# A Nanobody on a DUF3887 Domain: Reading an Interface One Substitution at a Time

## The target and its site

Our target was a DUF3887 domain-containing protein from Mycolicibacterium insubricum, a bacterial protein whose family name marks a domain of unknown function.

Target sequence: MAVVALLLATMTGCSRHDDSTQPSPDAAQHAVALLDALVRGDTGDVTAEFDSTMRESLSADQLAVSWAGYQSMLGAYQSHGDPTQVARGDLTVVSVPLTMANAPGEFRVTFRPDGTVAGLWLLKAGVPIP

The binder was a nanobody, a single antibody domain that reaches its target mostly through three loops, the CDRs. This was the first template.

Starting nanobody: QVQLVESGGGPVEAGGSLRLSCAASGRIPSNHALAWFRQAPGKEREFLSVLFWGSGSTSIADSVKGRFTMSRDPAKITVYLQMNGLKPEDTAVYYCAAVLLETDDYLFIRPTRDDWGQGTQVTVSS

Here is the predicted structure of the unmutated complex.
């Protein structure tokens, strides 16, 4: 998907001098907390974690409509599985598998090293990480 | 762009009902969602409900489920919010928004454009 690749490319503003390419151990818990907030309808709590580019591109109101639309297509959210994460440069990409009423999904969040959200995606299951 | 005009607000006693209308100018393309929001004084704007224009399906926020329902009249190019069992905490300006939703093979739903009405005041007295 071209939009995912573009977001990752345009949001690398900080470079850390760090030998580790390992994902942050707190990122998985952070992504699940964002999913839980989204599921509760607390979209302002989700967008409060966005970096400046994300805030300009996706408002809390837009996120609420997107979540409703996602559920209309995959069915109502039921539960999530165990998150996984990968490093992409200095970014950490967390994938949270979703059990939806009609088909599986994925909640995917990209974190900057400072913990802000550089990307957030509502996906069908099996979409590769670019 | 979709131009939207809300109406039907006003004063109402607790326990009462109101039906809000949101009339759109011109045709609404099938990839639009029509949503109701509200904003009470000193609070952030709250999502209430959405209707997907292509399918006609609706979703209602948990906070108002059982009391509020959303519907449409396609001939009048209008969506409605039926509000029952109103409480003083429902006092707010109610907004209608049209959100263009793009989807792709990955089911990524991208809200790329939203158009807002000017709002209609609902005031619920105890």
């Amino acid at each position: 998907m071209a939009v995912v690749a573009l977001l990752l490319a345009t949001m690398t503003g900080c470079s850390r001098h760090d030998d580790s390419t390992q994902p942050s151990p707190d990122a998985a818990q952070h992504a699940v907390a964002l999913l839980d907030a989204l599921v509760r309808g607390d979209t302002g709590d989700v967008t409060a974690e966005f970096d400046s580019t994300m805030r300009e591109s996706l408002s809390a109101d837009q996120l609420a409509v997107s979540w409703a639309g996602y559920q209309s297509m995959l069915g109502a959210y039921q539960s999530h599985g165990d998150p996984t994460q990968v490093a992409r440069g200095d970014l950490t990409v967390v994938s949270v598998p979703l059990t939806m009423a009609n088909a599986p999904g994925e909640f995917r969040v990209t974190f900057r090293p400072d913990g802000t959200v550089a990307g957030l995606w509502l996906l069908k299951a099996g979409v590769p990480i670019p | 762009q979709v131009q939207l005009v809300e109406s039907g607000g006003g004063p109402v006693e607790a326990g009462g009902s109101l039906r809000l209308s949101c009339a759109a100018s011109g045709r609404i393309p099938s990839n639009h969602a029509l949503a109701w929001f509200r904003q009470a004084p000193g609070k952030e704007r709250e999502f209430l409900s959405v209707l997907f224009w292509g399918s006609g399906s609706t979703s209602i926020a948990d906070s108002v489920k059982g009391r509020f329902t959303m519907s449409r009249d396609p001939a009048k190019i209008t969506v409605y919010l039926q509000m029952n069992g109103l409480k003083p905490e429902d006092t707010a300006v109610y907004y209608c928004a049209a959100v263009l939703l793009e989807t792709d093979d990955y089911l990524f739903i991208r809200p790329t454009r939203d158009d807002w009405g000017q709002g209609t005041q609902v005031t619920v007295s105890s």

Residues were numbered straight along each chain. Nothing here was measured: the complexes were computer models, and the effects on binding were predicted by scoring those modelled interfaces.

The site had two parts. One was a helical face, running from the target's Gly44 and Asp61 through Gln62, Val65, Ala68 and Gly69 to Met73. The other was a strand, Trp121 to Lys124, with Val127 just beyond it. In the starting model, the binder's CDR3 spanned both. Its CDR2 residue Phe52 lay on the target's Ala68, Gly69 and Ser72. From the binder's framework, Arg45 formed a salt bridge with the target's Asp61, Phe37 and Trp116 packed against that same residue, and Phe47 covered the target's Ala64.

Each candidate was judged against the template, meaning the best design up to that point.

## CDR3 between helix and strand

The first candidate carried Ser59Pro + Asp105Leu + Pro111Leu + Asp114Val, and it ranked lower than the template. In CDR2, Ser59 had only grazed the target's Ala68, and proline packed there more firmly. In CDR3, Asp105 had made a backbone hydrogen bond to the target's Lys124; Leu105 held nothing steadily. Residue 111 traded the target's Leu58 for Val65 while keeping Gln62. Asp114 had hydrogen-bonded to Gln62, whereas Val114 could only pack on it. Losing a polar partner for that glutamine may have hurt, but four changes arrived together and none can be blamed alone. The template stayed.

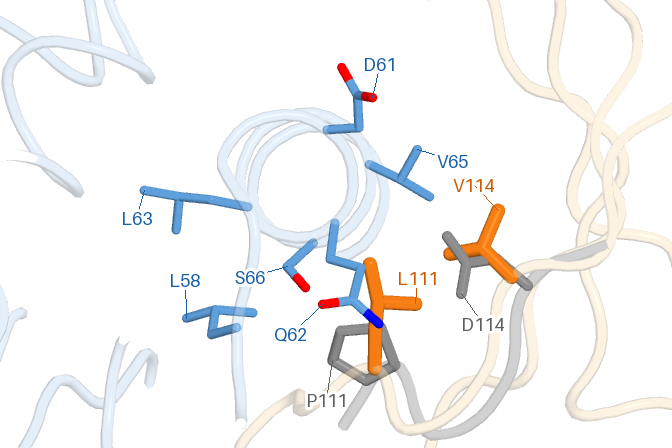
Pro111Leu and Asp114Val near the target's Leu58, Asp61, Gln62, Leu63, Val65 and Ser66, with the old side chains in gray, the new ones in orange and the target's residues in blue. Dashes in these pictures mark polar contacts in a single prediction; a bond that most other predictions lack is treated as absent in the text.

Next came Tyr106Arg, alone, in the part of CDR3 that faces the strand. This candidate ranked higher and became the new template. Tyr106 had paired backbone to backbone with the target's Lys124 and packed on Val127. In the new model, Arg106 made only light contact with those two residues. The contacts therefore don't explain the gain; if anything, they point the other way.

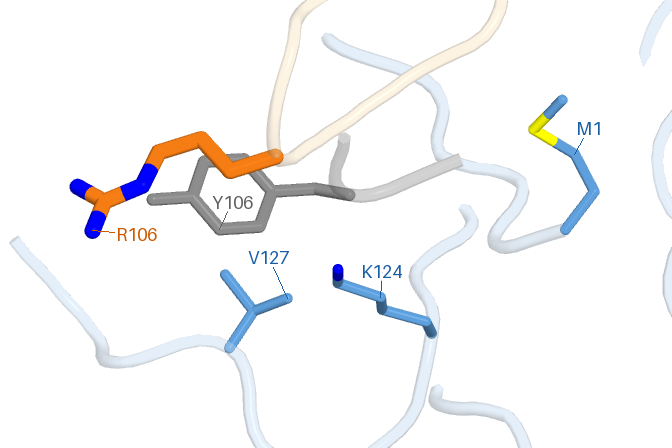
Tyr106Arg, with the target's Met1, Lys124 and Val127.

The following candidate combined Val50Thr + Asp104His + Arg110Pro + Pro111Asn. It fell far below the template, which was kept. Before the change, the binder's Val50 had lightly touched the target's Val65 and Ala68, and Pro111 had packed on Leu58 and Gln62. Asp104 and Arg110 had held no steady contact. Afterwards the model could not settle on a reliable placement, so there were no new contacts to interpret, and the damage can't be assigned to any one of the four.

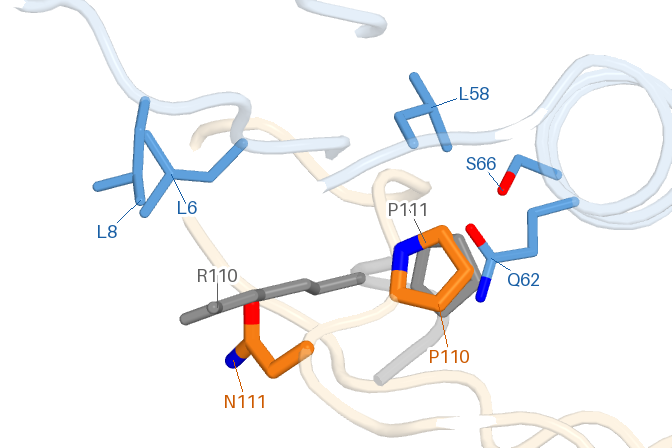
Arg110Pro and Pro111Asn, with the variant laid onto the earlier design's pose, near the target's Leu6, Leu8, Leu58, Gln62 and Ser66.

Then Asp104Val was tried by itself. By the model, this candidate was far less likely to bind, and the template did not change. Yet residue 104 touched nothing steadily on the target, either as aspartate or as valine. The substitution removed a negative charge and added a greasy side chain, but the contacts offer no explanation for so large a drop.

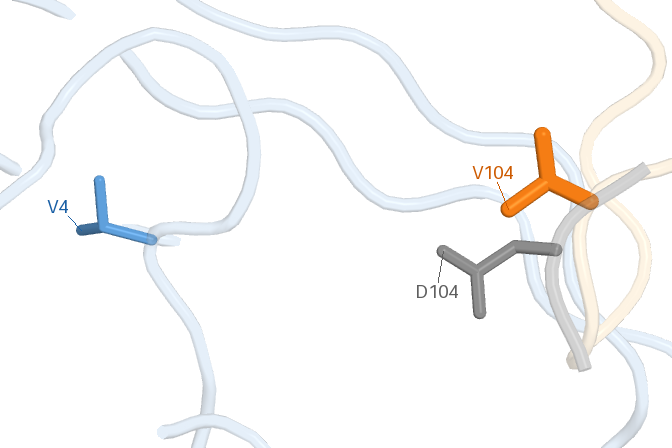
Asp104Val, with the target's Val4.

Ile109Leu was a much gentler exchange, and its predicted affinity was about the same as the template's. Isoleucine had packed on the target's Gly69 and Met73, and leucine did likewise. The two side chains are equally greasy and equal in size, which probably accounts for the tie. With no improvement to carry forward, Ile109 remained.

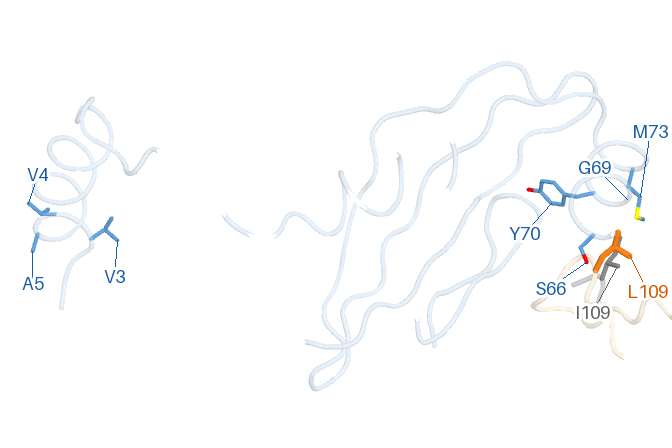
Ile109Leu, with the target's Val3, Val4, Ala5, Ser66, Gly69, Tyr70 and Met73.

One position along, Arg110Val ranked far lower, so the template stood. As with residue 104, there was no steady target contact before or after. A positive charge had gone, but we can't tell from the interface why that mattered so much. A residue can be important to a prediction without visibly touching the target.

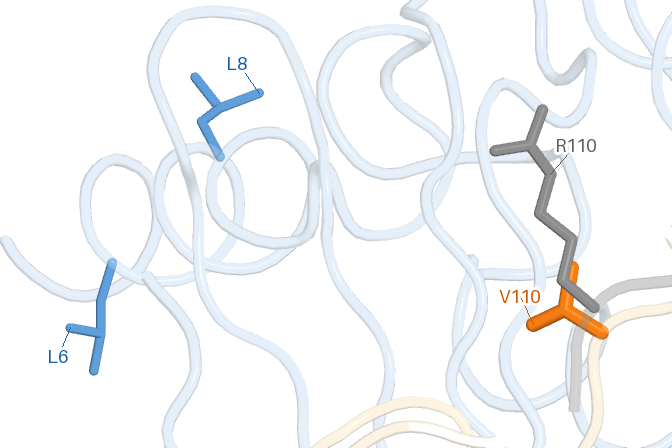
Arg110Val, with the target's Leu6 and Leu8.

The next candidate rebuilt more of the loop, with Val99Phe + Leu107Gly + Phe108Asn + Pro111Val. It ranked higher than the template and replaced it. Val99 had packed on the target's Val65; Phe99 covered Val65 plus Asp61 and Gln62. Leu107 and Phe108 had each only skimmed the target's Leu122. Gly107 still made just light contacts, but Asn108 paired backbone to backbone with Leu122 and packed on Leu123. Val111 kept Gln62 and exchanged Leu58 for Val65, while the binder's Leu101 let go of Val65. The larger aromatic ring at 99 may have helped by covering more of the helix, though the bundle doesn't isolate it.

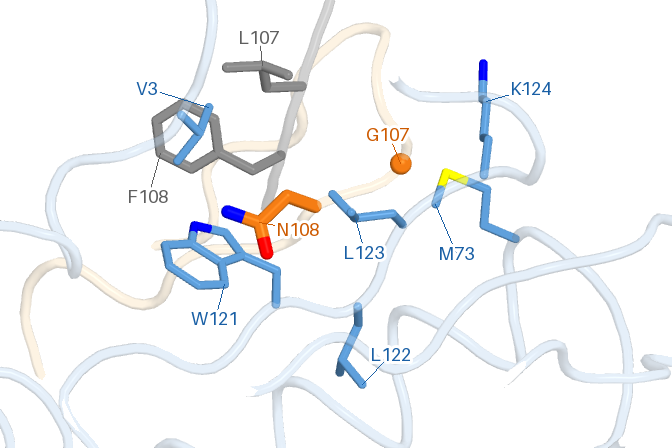
Leu107Gly and Phe108Asn, with the old binder laid onto the new pose, near the target's Val3, Met73, Trp121, Leu122, Leu123 and Lys124.

## CDR2 on the helical face

Phe52Tyr moved our attention to CDR2. The candidate ranked far lower, and the template held. Phe52 had packed on the target's Ala68, Gly69 and Ser72. Tyr52 kept Gly69 and Ser72, and its side chain hydrogen-bonded to the backbone of the target's Val65 and Gly69. But it lost its packing on Ala68, the whole pose shifted, and the binder's Arg106 came away from Val127. The likely lesson is that a polar hydroxyl suited this spot poorly, even with hydrogen bonds to show for it.

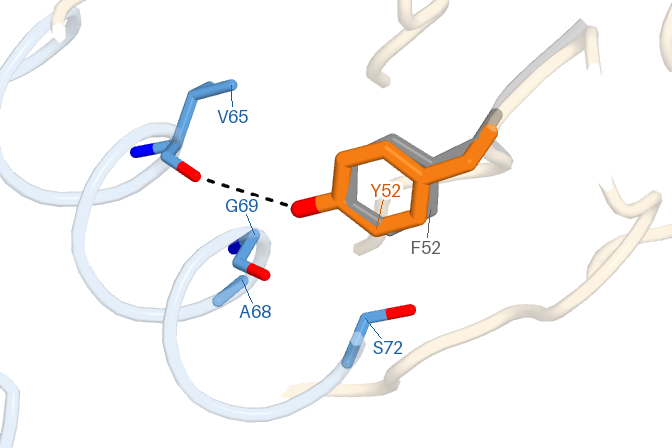
Phe52Tyr, with the target's Val65, Ala68, Gly69 and Ser72.

## CDR3 along the strand and back to the helix

Phe99Ile + Arg106Asp + Asn108Asp + Arg110Gln came next, and by the model this candidate was far less likely to bind than the template, which stayed in place. Ile99 held only Val65, without the target's Asp61 and Gln62. In the template, Arg106 had paired backbone to backbone with Lys124 and packed on Leu123 and Val127, despite sitting near a like charge, the target's Arg108. Asp106 merely brushed Lys124 and Val127. Asp108 packed on Trp121 but gave up the backbone pairing with Leu122. Residue 110 again touched nothing steadily. The pose shifted, and the binder's Asp114 lost its bond to Gln62. A weaker hold on the strand probably contributed, but the four effects can't be separated.

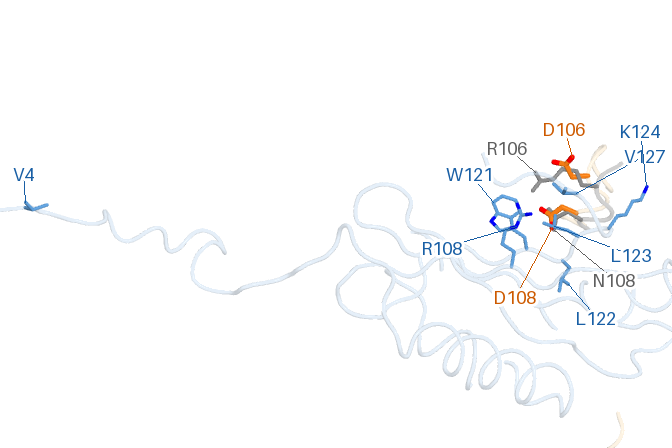
Arg106Asp and Asn108Asp, with the target's Val4, Arg108, Trp121, Leu122, Leu123, Lys124 and Val127.

A single change followed at the helix end of the loop, Asp114Tyr. It ranked lower than the template and was not kept. Asp114 had hydrogen-bonded to the target's Gln62, while Tyr114 found no steady contact. The backbone of the binder's Val111 did pick up a hydrogen bond to Gln62, apparently without making up the difference. The bulky, uncharged ring seems a poorer match here than a small acid.

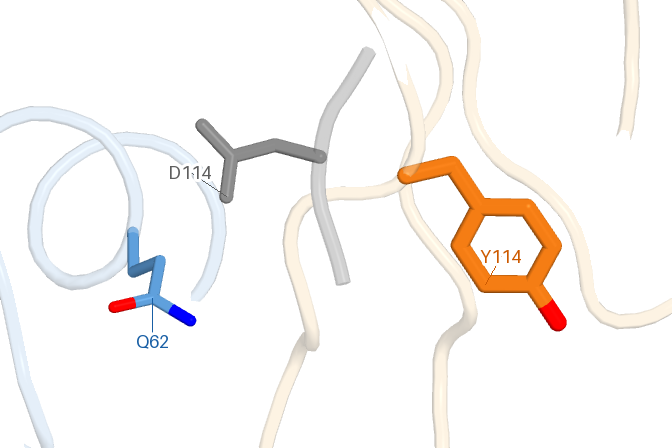
Asp114Tyr, with the target's Gln62.

With Asp105Gly, the predicted affinity was level with the template's, and Asp105 was retained. The aspartate had contributed a backbone hydrogen bond to the target's Lys124, and glycine lost it. Since the ranking hardly moved, that bond probably carried little weight in the prediction.

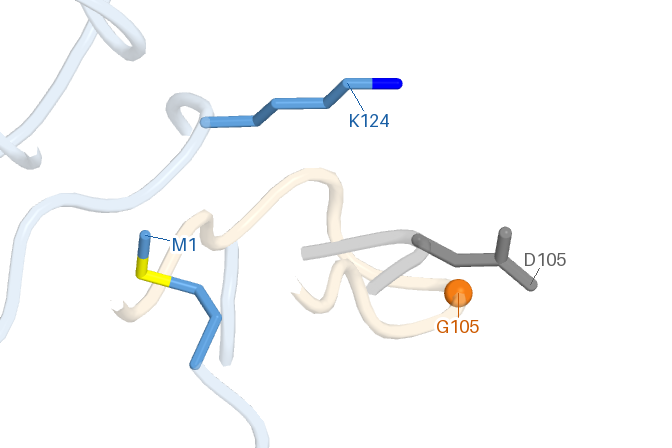
Asp105Gly, with the target's Met1 and Lys124.

Another bundle, Phe99Ile + Arg106Gly + Asn108Tyr + Val111Pro, ranked far below the template, which went forward unchanged. Ile99 again reached only the target's Val65. Gly106 kept the backbone pairing with Lys124 but lost the packing on Leu123 and Val127. Tyr108 packed on Trp121 and Leu123 without the backbone pairing to Leu122, and Pro111 swapped Val65 for Leu58. Elsewhere, the binder's Phe47 and Leu101 gained Val65, Phe52 lost Ser72, and Asp114 lost its hydrogen bond to Gln62. Smaller side chains at 99 and 106 covered less of the target, which may be part of the answer.

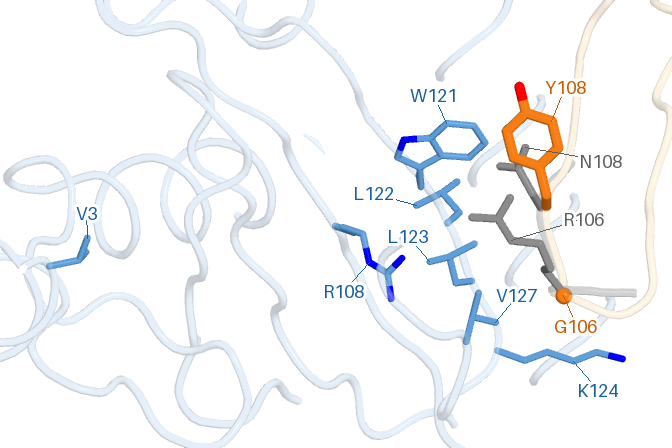
Arg106Gly and Asn108Tyr, with the target's Val3, Arg108, Trp121, Leu122, Leu123, Lys124 and Val127.

Both CDRs changed in the next candidate, Phe52Leu + Ser59Thr + Phe99Tyr + Val111Pro. Its predicted affinity was far lower, and the template remained. Leu52 packed on the same three target residues as Phe52, and Thr59 made only faint contacts. Tyr99 gained a hydrogen bond to the target's Asp61 but no longer packed on Gln62. Pro111 added a backbone hydrogen bond to Gln62 and packing on Ser66. Against those gains, the binder's Asp114 lost Gln62 and Trp116 lost Asp61. Those losses may have outweighed the gains, though which substitution caused them is unclear.

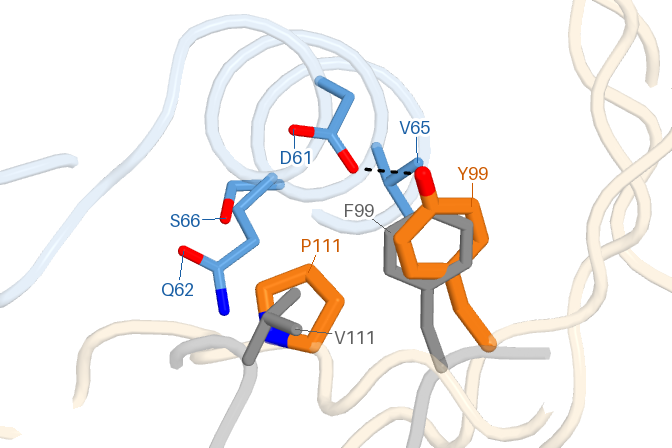
Phe99Tyr and Val111Pro, with the target's Asp61, Gln62, Val65 and Ser66.

Phe52Tyr + Arg106Trp + Asn108Met + Asp114Leu also ranked far lower, leaving the template as it was. Tyr52 repeated its hydrogen bonds to the backbone of the target's Val65 and Gly69 but packed only on Gly69. Trp106 left the strand and just grazed Ala2. Met108 packed on Trp121 and Leu123, without the backbone pairing to Leu122. Leu114 touched nothing steadily, although the backbone of Val111 hydrogen-bonded to Gln62. Greasy side chains had replaced polar or charged ones at three positions, a plausible but unseparated cause.

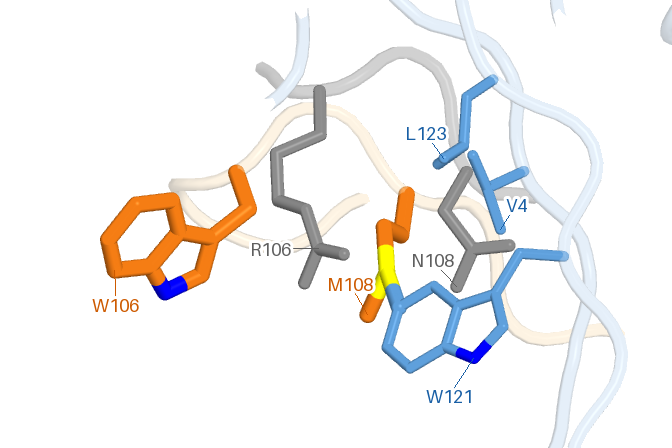
Arg106Trp and Asn108Met, with the old binder laid onto the new pose, near the target's Val4, Trp121 and Leu123.

Then came Phe52Asp + Arg106Lys + Asn108Ile + Ile109Leu. This candidate ranked lower, and the template was kept. Asp52 abandoned the target's Ala68, Gly69 and Ser72, although the binder's Phe47 gained Ala68. Lys106 only touched Lys124 lightly. Ile108 packed on Val4, Trp121 and Leu123 but lost its backbone pairing with Leu122. Leu109 kept Gly69 and Met73 and dropped Tyr70. The pose shifted as well. A charged side chain was probably a poor replacement for a greasy ring at 52, but it was one change among four.

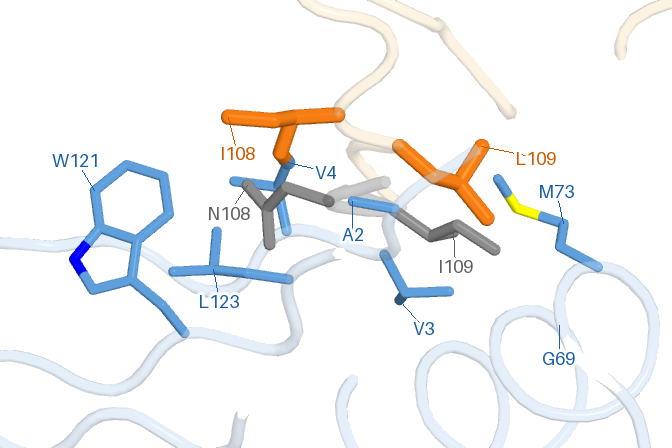
Asn108Ile and Ile109Leu, with the target's Ala2, Val3, Val4, Gly69, Met73, Trp121 and Leu123.

Asp114Glu revisited the helix end of CDR3 on its own. The candidate ranked higher and became the template. Glu114 kept the hydrogen bond to the target's Gln62. Nearby, the binder's Ile109 gained packing on Ser66, while Val111 lost Val65. Glutamate has the same charge as aspartate and a longer reach, which may suit this position better.

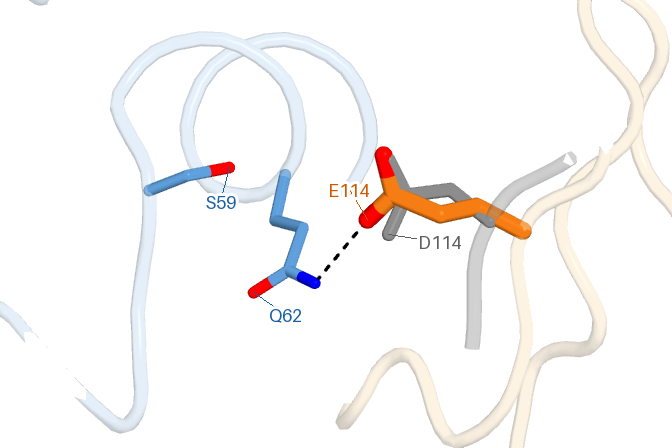
Asp114Glu, with the target's Ser59 and Gln62.

From that template, Leu101Asn was tested. By the model it was far less likely to bind, and it was not adopted. Leu101 had only brushed the target's Val65, and Asn101 made no steady contact. The binder's Phe37 and Phe47 gained Val65, and Asn108 gained Leu123. But Asp105 and Arg106 both lost their backbone bonds to Lys124, and Arg106 also lost Val127. A polar side chain was probably a poor fit beside a greasy valine.

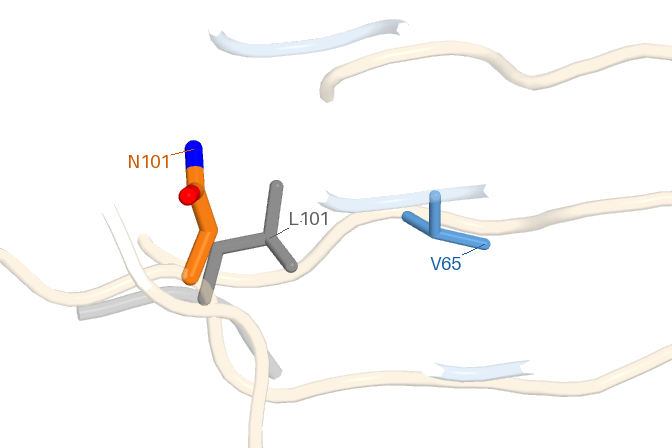
Leu101Asn, with the target's Val65.

## The whole interface

The best design overall was therefore the template carrying Asp114Glu, together with Tyr106Arg, Val99Phe, Leu107Gly, Phe108Asn and Pro111Val. It ranked far higher than the starting nanobody.

Final nanobody: QVQLVESGGGPVEAGGSLRLSCAASGRIPSNHALAWFRQAPGKEREFLSVLFWGSGSTSIADSVKGRFTMSRDPAKITVYLQMNGLKPEDTAVYYCAAFLLETDDRGNIRVTREDWGQGTQVTVSS

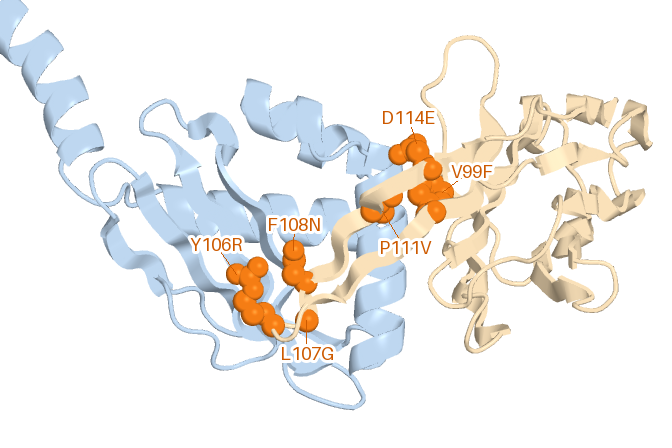
The whole final complex, with the target in pale blue, the binder in pale orange and the side chains that differ from the start as orange spheres.

## What this target wants from a binder

On the helical face, the predictions favor a greasy aromatic at binder position 52, over the target's Ala68, Gly69 and Ser72. Tyrosine alone ranked far lower there; leucine and aspartate appeared only in lower-ranking bundles. Position 114 favors an acid facing Gln62: glutamate ranked above aspartate, and aspartate above tyrosine. Leucine is favored over asparagine at 101, near Val65. Phenylalanine at 99 and valine at 111 look promising, but they arrived together, so their separate worth is unknown.

Along the strand, arginine is favored over tyrosine at 106, for reasons the contacts leave open. Asn108 ended up packing on Trp121, with both its backbone and its side chain bonded to the backbone of Leu122. Its replacements all ranked lower, but always in company. Position 109 accepts isoleucine or leucine, and 105 tolerates glycine.

The predictions advise against valine at 104 or 110, even though neither position showed steady contact. The framework's Arg45, in its salt bridge with Asp61, and its neighbors Phe37, Phe47 and Trp116 were never varied. Keeping them is prudent, not proven. Above all, counting contacts was not enough: some substitutions gained hydrogen bonds and still ranked far lower.